# Mutating a minibinder against methyltransferase-like protein 5

The target is methyltransferase-like protein 5: MATFVNRPFDPGMKQRQLEIRLQGLEGFSQPSSRLEQYATPPSLAAELLHLAALHGDLGQIADLGCGTGILAIGAALLGARAVGVEIDPLAISHARRNAALAGVEVDIVRGDVSSIWLRDMDAVVMNPPFGAQLASRGDRIFLKKAIQLAPVVYSIHNAGSEGFIRKFVAPARVDRVWRGSLPIKRCFAFHRQECMELEVELYRIVCK

The starting minibinder is: MRKRRIVIEDVDGKKYIVTFDEGDDVVVEVKPDPDRREVRITVDVNGRERVFRIPEDTPGPVEVFIDGDDYVLRLPKN

Predicted complex (target, then binder):
């Protein structure tokens, strides 16, 4: 059985054009701190997805913890068939609005990633949660699930994670690592909102 | 307008089908309830919910895949 999206690839959409399209999506005043969601910047999303397109990995893709949908929507703009998994209904509302704004379809299942087995995925793309100590274990849960679901995984993690990631995903192989940054906001003080740049590493992981 | 389907398959192969139009605002929720030995699947089409409580003897992840225009959710079999 074949479940291909019957649309032509758009070989003319360059990384910069994709970035501009993603910049047009609704900005979020605040990702929820309770889930420690951080939106993937359009430039970083475009870079990750452009690389995935160059490798031919963007057939049917899963976005685990899709949040507001930037990775799934960006993949769909490049012609992929995207399925998002997300537990937070507020994030899903943003993702639905953003998909409509971008003029693409993204299928979303609401639920815990541990309760859902996505079949027939060519790749996983994800920006899993980084935050509190339990969320650090959440990175491991997302990564473990991702390498079981698809032959290729694109994932974003804190800088300095390479040694751990390589050991954790074995026998899957880290094919490529590159650097980026995420803006984050800290809004726990009554009068202070701080914007910081979190250094991250982007991974292409080949599974067997 | 192109029609799509959400197809829920229980452990016995029984199907529960929700039809929707391409472009509808659709969210599917999967929530296992091991205490009741069931999976609750909620299909929301344009704000209108339908809830399916499907028996599940052996808990496990719900398999999800796309088959043409069908969005299939399949409960694990023994």

All structures and binding effects here are computed rather than measured, so they may be mistaken.

## 1. What happens when two binder loops change at once?

With R2D and P61L together, computed binding drops sharply. In the starting design, Arg2 forms a salt bridge with the target's Glu105, while Pro61 rests against the target's Ser115, Ile116 and Trp117. The variant has no reliable docked position. Aspartate could repel Glu105, and leucine could loosen a loop that proline holds rigid, but the two effects cannot be separated.

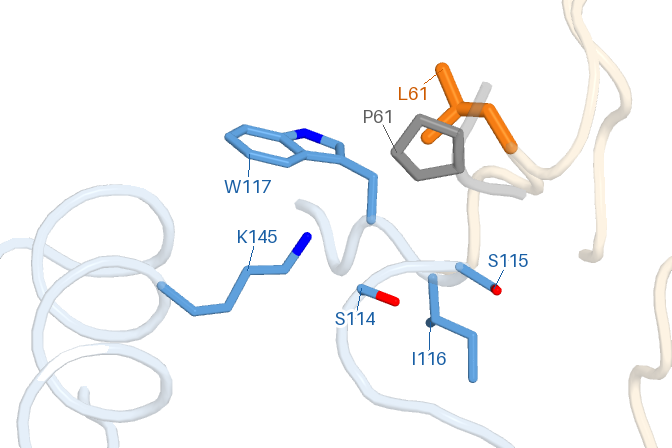
P61L beside target residues Ser114 to Trp117 and Lys145, with the old side chain in gray, the new one in orange and the target's residues in blue. These views use one predicted model apiece and draw its polar contacts as dashes; the discussion ignores those that don't recur across predictions.

## 2. Can leucine stand in for Val62?

V62L makes the design much less likely to bind, by the model. The binder's Val62 sits in a strand and makes backbone hydrogen bonds with the target's Ser115 and Trp117. With leucine, the model cannot settle on a complex. Valine branches close to the backbone and favors strands, so it may support this pairing better.

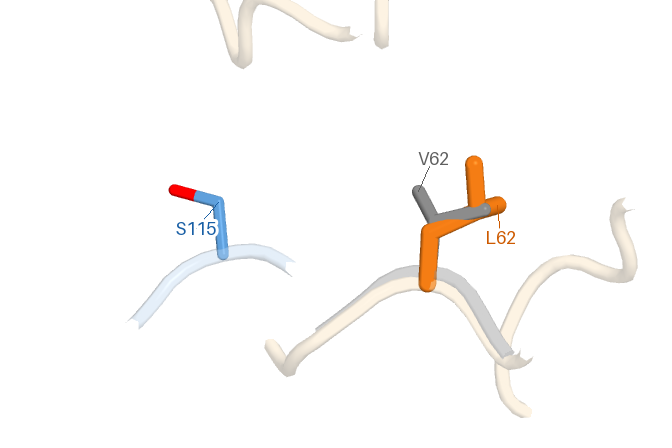
V62L next to the target's Ser115.

## 3. What do lysine at position 2 and arginine at 65 do?

R2K and F65R together leave computed binding about where it was. Lys2 makes no lasting contact, so the salt bridge to the target's Glu105 goes, as does a second one from the binder's Arg4. Arg65 lies against the target's Arg119, as Phe65 did, and also reaches Asp120. Gains and losses may cancel, or the Glu105 bridges may matter little. The starting design stays in place.

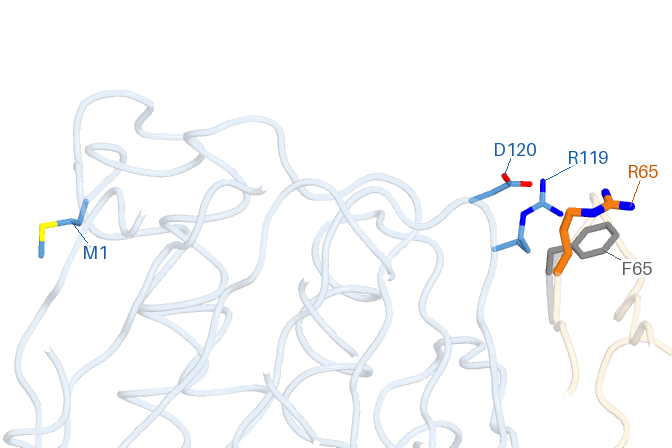
F65R with the target's Met1, Arg119 and Asp120.

## 4. How does an aromatic ring fare at position 63?

E63F is predicted to be very harmful. The binder's Glu63 lies along the target's Arg119 and forms a salt bridge with it. Phenylalanine can stack against arginine but offers no negative charge, and the variant's placement becomes uncertain. The charge pair is probably what it misses.

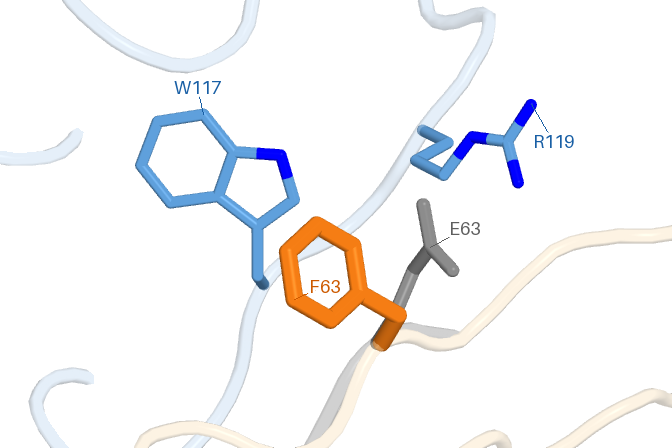
E63F near the target's Trp117 and Arg119.

## 5. What about phenylalanine in place of Leu73?

Computed binding goes up with L73F. Leu73, on a binder strand, has no steady contact with the target, whereas Phe73 reaches the target's Val109. The larger ring plausibly fills a gap over this hydrophobic side chain. This variant becomes the best design so far, and Phe73 is carried forward.

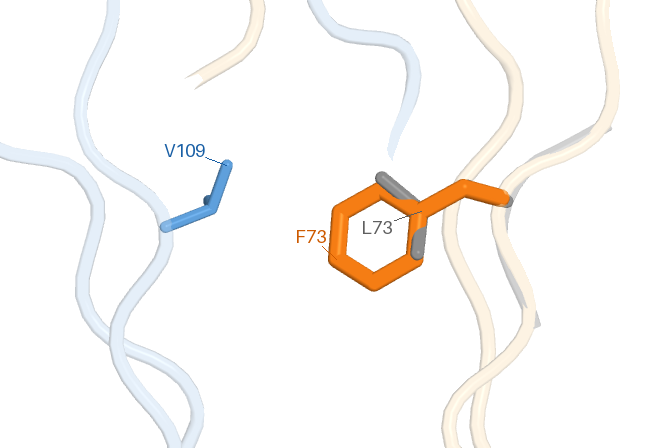
L73F and the target's Val109.

## 6. What if the charge at position 63 is reversed?

E63K sends computed binding steeply down. Glutamate's salt bridge with the target's Arg119 gives way to a positive side chain, and no dependable complex emerges. Lysine may repel Arg119, but neutral phenylalanine also fares badly, so losing the acid is the likelier common cause.

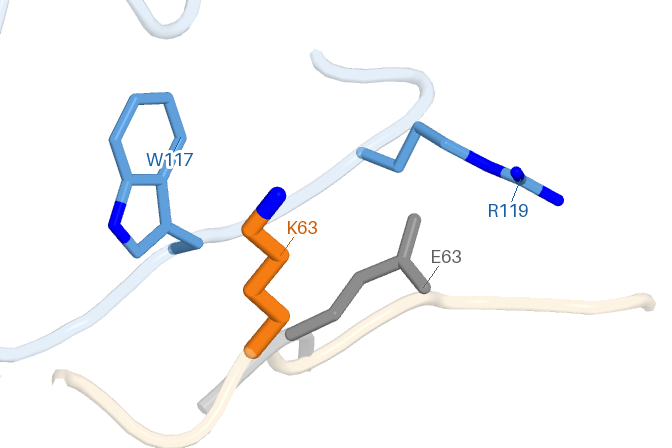
E63K beside the target's Trp117 and Arg119.

## 7. How do tryptophan at 25 and aspartate at 64 work together?

The variant with D25W and V64D is far less likely to bind, by the model. Asp25, in a binder loop, forms a salt bridge with the target's Arg96. The binder's Val64 nestles against the target's Ile116 and Leu118, and its backbone hydrogen-bonds to Trp117 and Arg119. After the change, the binding arrangement is unresolved. One mutation removes a charge pair and the other puts a charge in a hydrophobic patch, so either could be responsible.

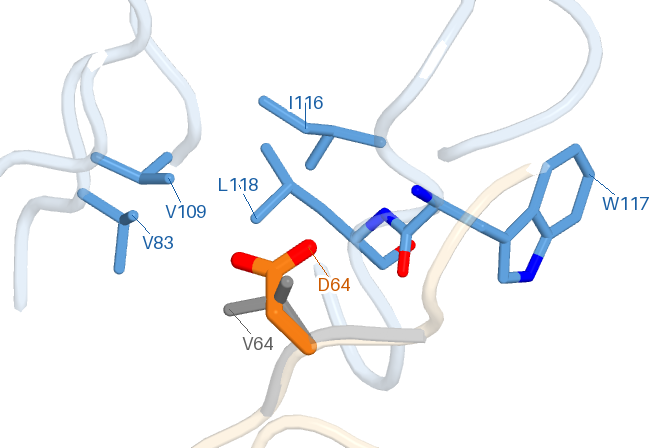
V64D, laid onto the earlier design's pose, with the target's Val83, Val109, Ile116, Trp117 and Leu118.

## 8. What does proline do at position 63?

The model rates E63P as strongly harmful. The binder still docks, but Pro63 only grazes the target's Trp117 and Arg119, and the salt bridge is gone. The binder's Val30 also loses touch with the target's Val109, although Tyr71 gains contacts. Proline may strain the strand, yet it shares with phenylalanine and lysine the lack of a negative charge for Arg119.

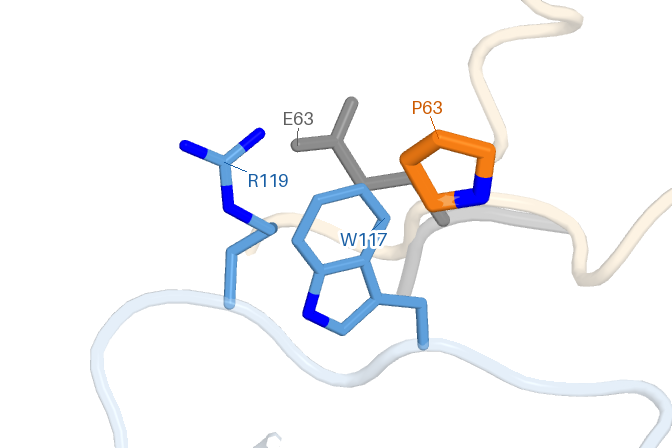
E63P with the target's Trp117 and Arg119.

## 9. What comes of changing the charges at 22 and 37?

E22S combined with R37D is predicted to be helpful. Glu22, in a binder loop, sits close to the target's Glu105, where the like charges should repel. Neutral Ser22 just brushes that residue. Binder position 37 has no steady target contact as either arginine or aspartate. Relief of the repulsion is a reasonable explanation, though neither mutation is tested alone. Both join Phe73 in the best design so far.

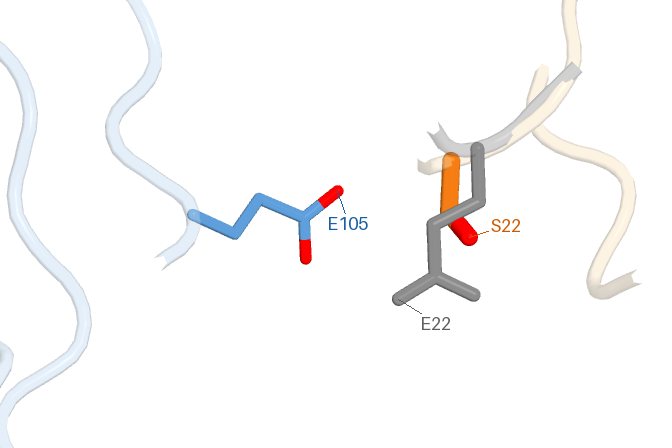
E22S near the target's Glu105.

## 10. Does the binder's last residue matter?

N78D is predicted to be harmless, with no real gain either. Neither Asn78 nor Asp78 keeps any contact with the target, so the added charge presumably has little to act on. The mutation is not kept.

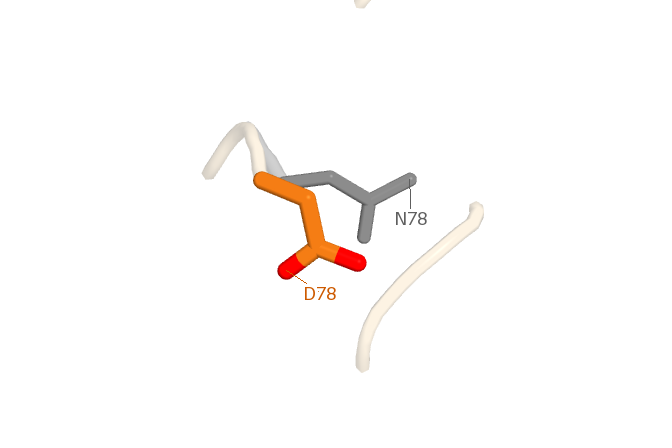
N78D, with no target residue close enough to be drawn.

## 11. What if positions 2 and 29 both turn neutral?

R2Y with E29Q brings a large fall in computed binding. Arg2 pairs with the target's Glu105, and Glu29, on a binder strand, lies against the target's Arg110 in another salt bridge. The variant can form neither charge pair, and the model finds no convincing fit. Since the Arg2 bridge disappears without a net penalty in variant 3, Glu29 is the stronger suspect, but this pair cannot establish that.

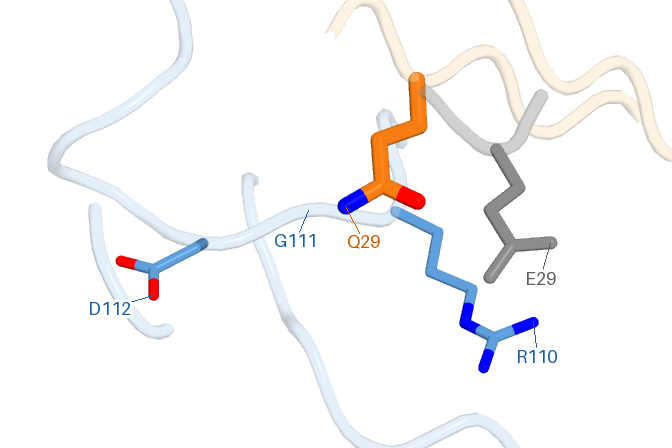
E29Q with the target's Arg110, Gly111 and Asp112.

## 12. How does leucine at 62 behave in the current design?

V62L, now alongside Phe73, Ser22 and Asp37, again lowers computed binding by a wide margin. This time the binder docks, and Leu62 keeps valine's backbone hydrogen bonds to the target's Ser115 and Trp117. Elsewhere, the binder's Asp25 no longer presses against the target's Arg96. These contacts do not explain so large a drop, though a poorer fit of leucine in the binder's own strand would be consistent with both results.

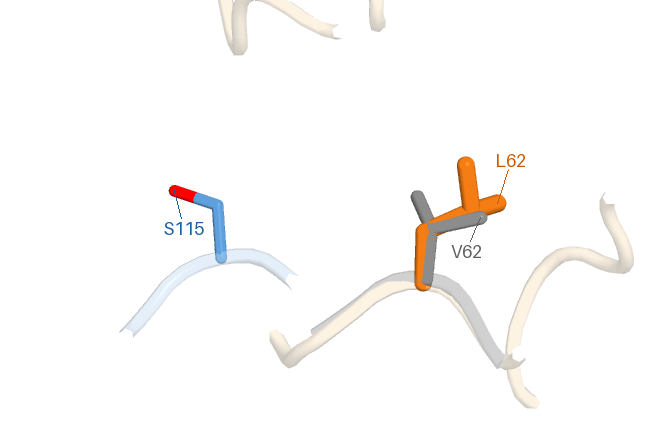
V62L beside the target's Ser115.

## 13. Can histidine take over from Asp25?

By the model, D25H leaves the design much less likely to bind. The binder's Asp25 touches the target's Arg96 and complements its charge, whereas the histidine variant cannot be placed with any certainty. Histidine is mostly neutral, so the lost salt bridge is the probable cause. Tryptophan removes the same charge in variant 7, where this may account for some of the damage.

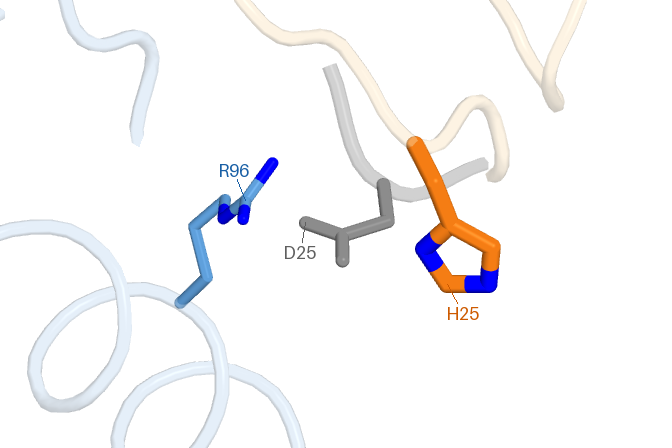
D25H, laid onto the earlier design's pose, with the target's Arg96.

## 14. What does a polar side chain do at position 27?

Computed binding plunges with V27Q. Val27, on a binder strand, tucks against Ile92 and Arg96 of a target helix. With glutamine, no well-defined complex appears. A longer side chain ending in a polar amide probably suits this spot less well than a compact hydrophobic one.

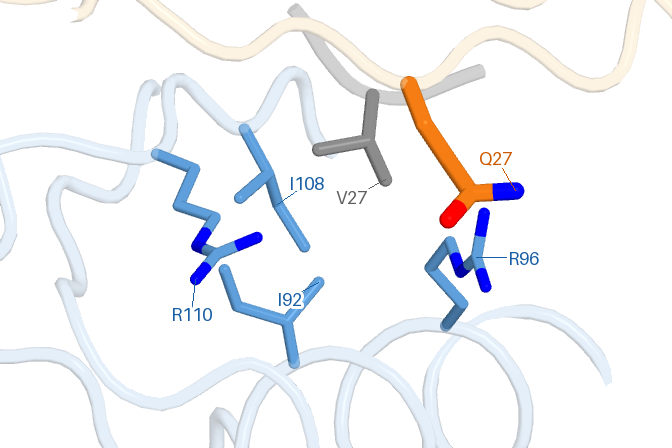
V27Q, laid onto the earlier design's pose, among the target's Ile92, Arg96, Ile108 and Arg110.

## 15. What happens when Tyr71 becomes leucine?

Y71L makes the design more likely to bind, by the model. The binder's Tyr71 leans on the target's Asp107 and hydrogen-bonds to the backbone of Ile108 and Val109. Leu71 keeps only the Asp107 contact. Elsewhere, the binder's Val30 parts from Val109 and Ile66 from Asp107, while Arg2 is no longer near the target's like-charged Arg81.

The lost contacts do not readily explain a gain. The smaller side chain may let the strands settle together, since the binder's Val28 hydrogen-bonds to the Ile108 backbone in the resulting complex. Leu71 is kept.

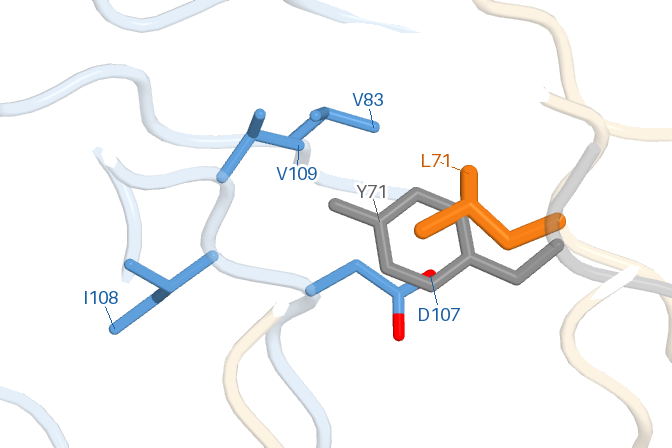
Y71L with the target's Val83, Asp107, Ile108 and Val109.

## The best design overall

The best design carries E22S, R37D, Y71L and L73F. It is predicted to bind far better than the starting design, and the model is confident about its interface.

Its sequence is: MRKRRIVIEDVDGKKYIVTFDSGDDVVVEVKPDPDRDEVRITVDVNGRERVFRIPEDTPGPVEVFIDGDDLVFRLPKN

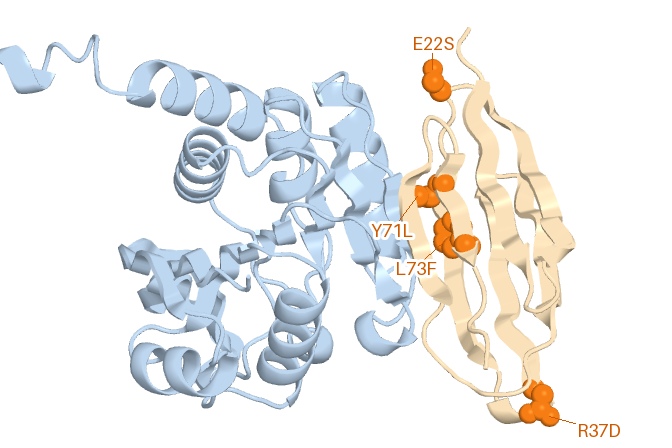
The whole final complex, with the target in pale blue, the binder in pale orange and the side chains that differ from the start as orange spheres.

## What this target wants from a binder

The predictions favor two binder strands that pair with the target's backbone. Val28 and Val30 hydrogen-bond along the target's Ile108 to Arg110, while Val62 and Val64 follow Ser115 to Arg119.

They also favor acids opposite the target's arginines. Glu63 facing Arg119 and Asp25 facing Arg96 have the clearest support, while the evidence for Glu29 facing Arg110 comes only from a double mutation.

Among the binder's hydrophobic positions, the model prefers valine at 27 against the target's Ile92, valine over leucine at 62, phenylalanine at 73 to reach the target's Val109, and leucine over tyrosine at 71. Pro61 and Val64 cover the target's Ile116 and look worth keeping, though neither is changed alone.

The changes to avoid, on these predictions, are removing those acids and putting polar or charged side chains into the hydrophobic contacts. An acid at binder position 22, beside the target's Glu105, may also be best left out. Positions 2, 65 and 78 appear more forgiving, at least of lysine, arginine and aspartate respectively.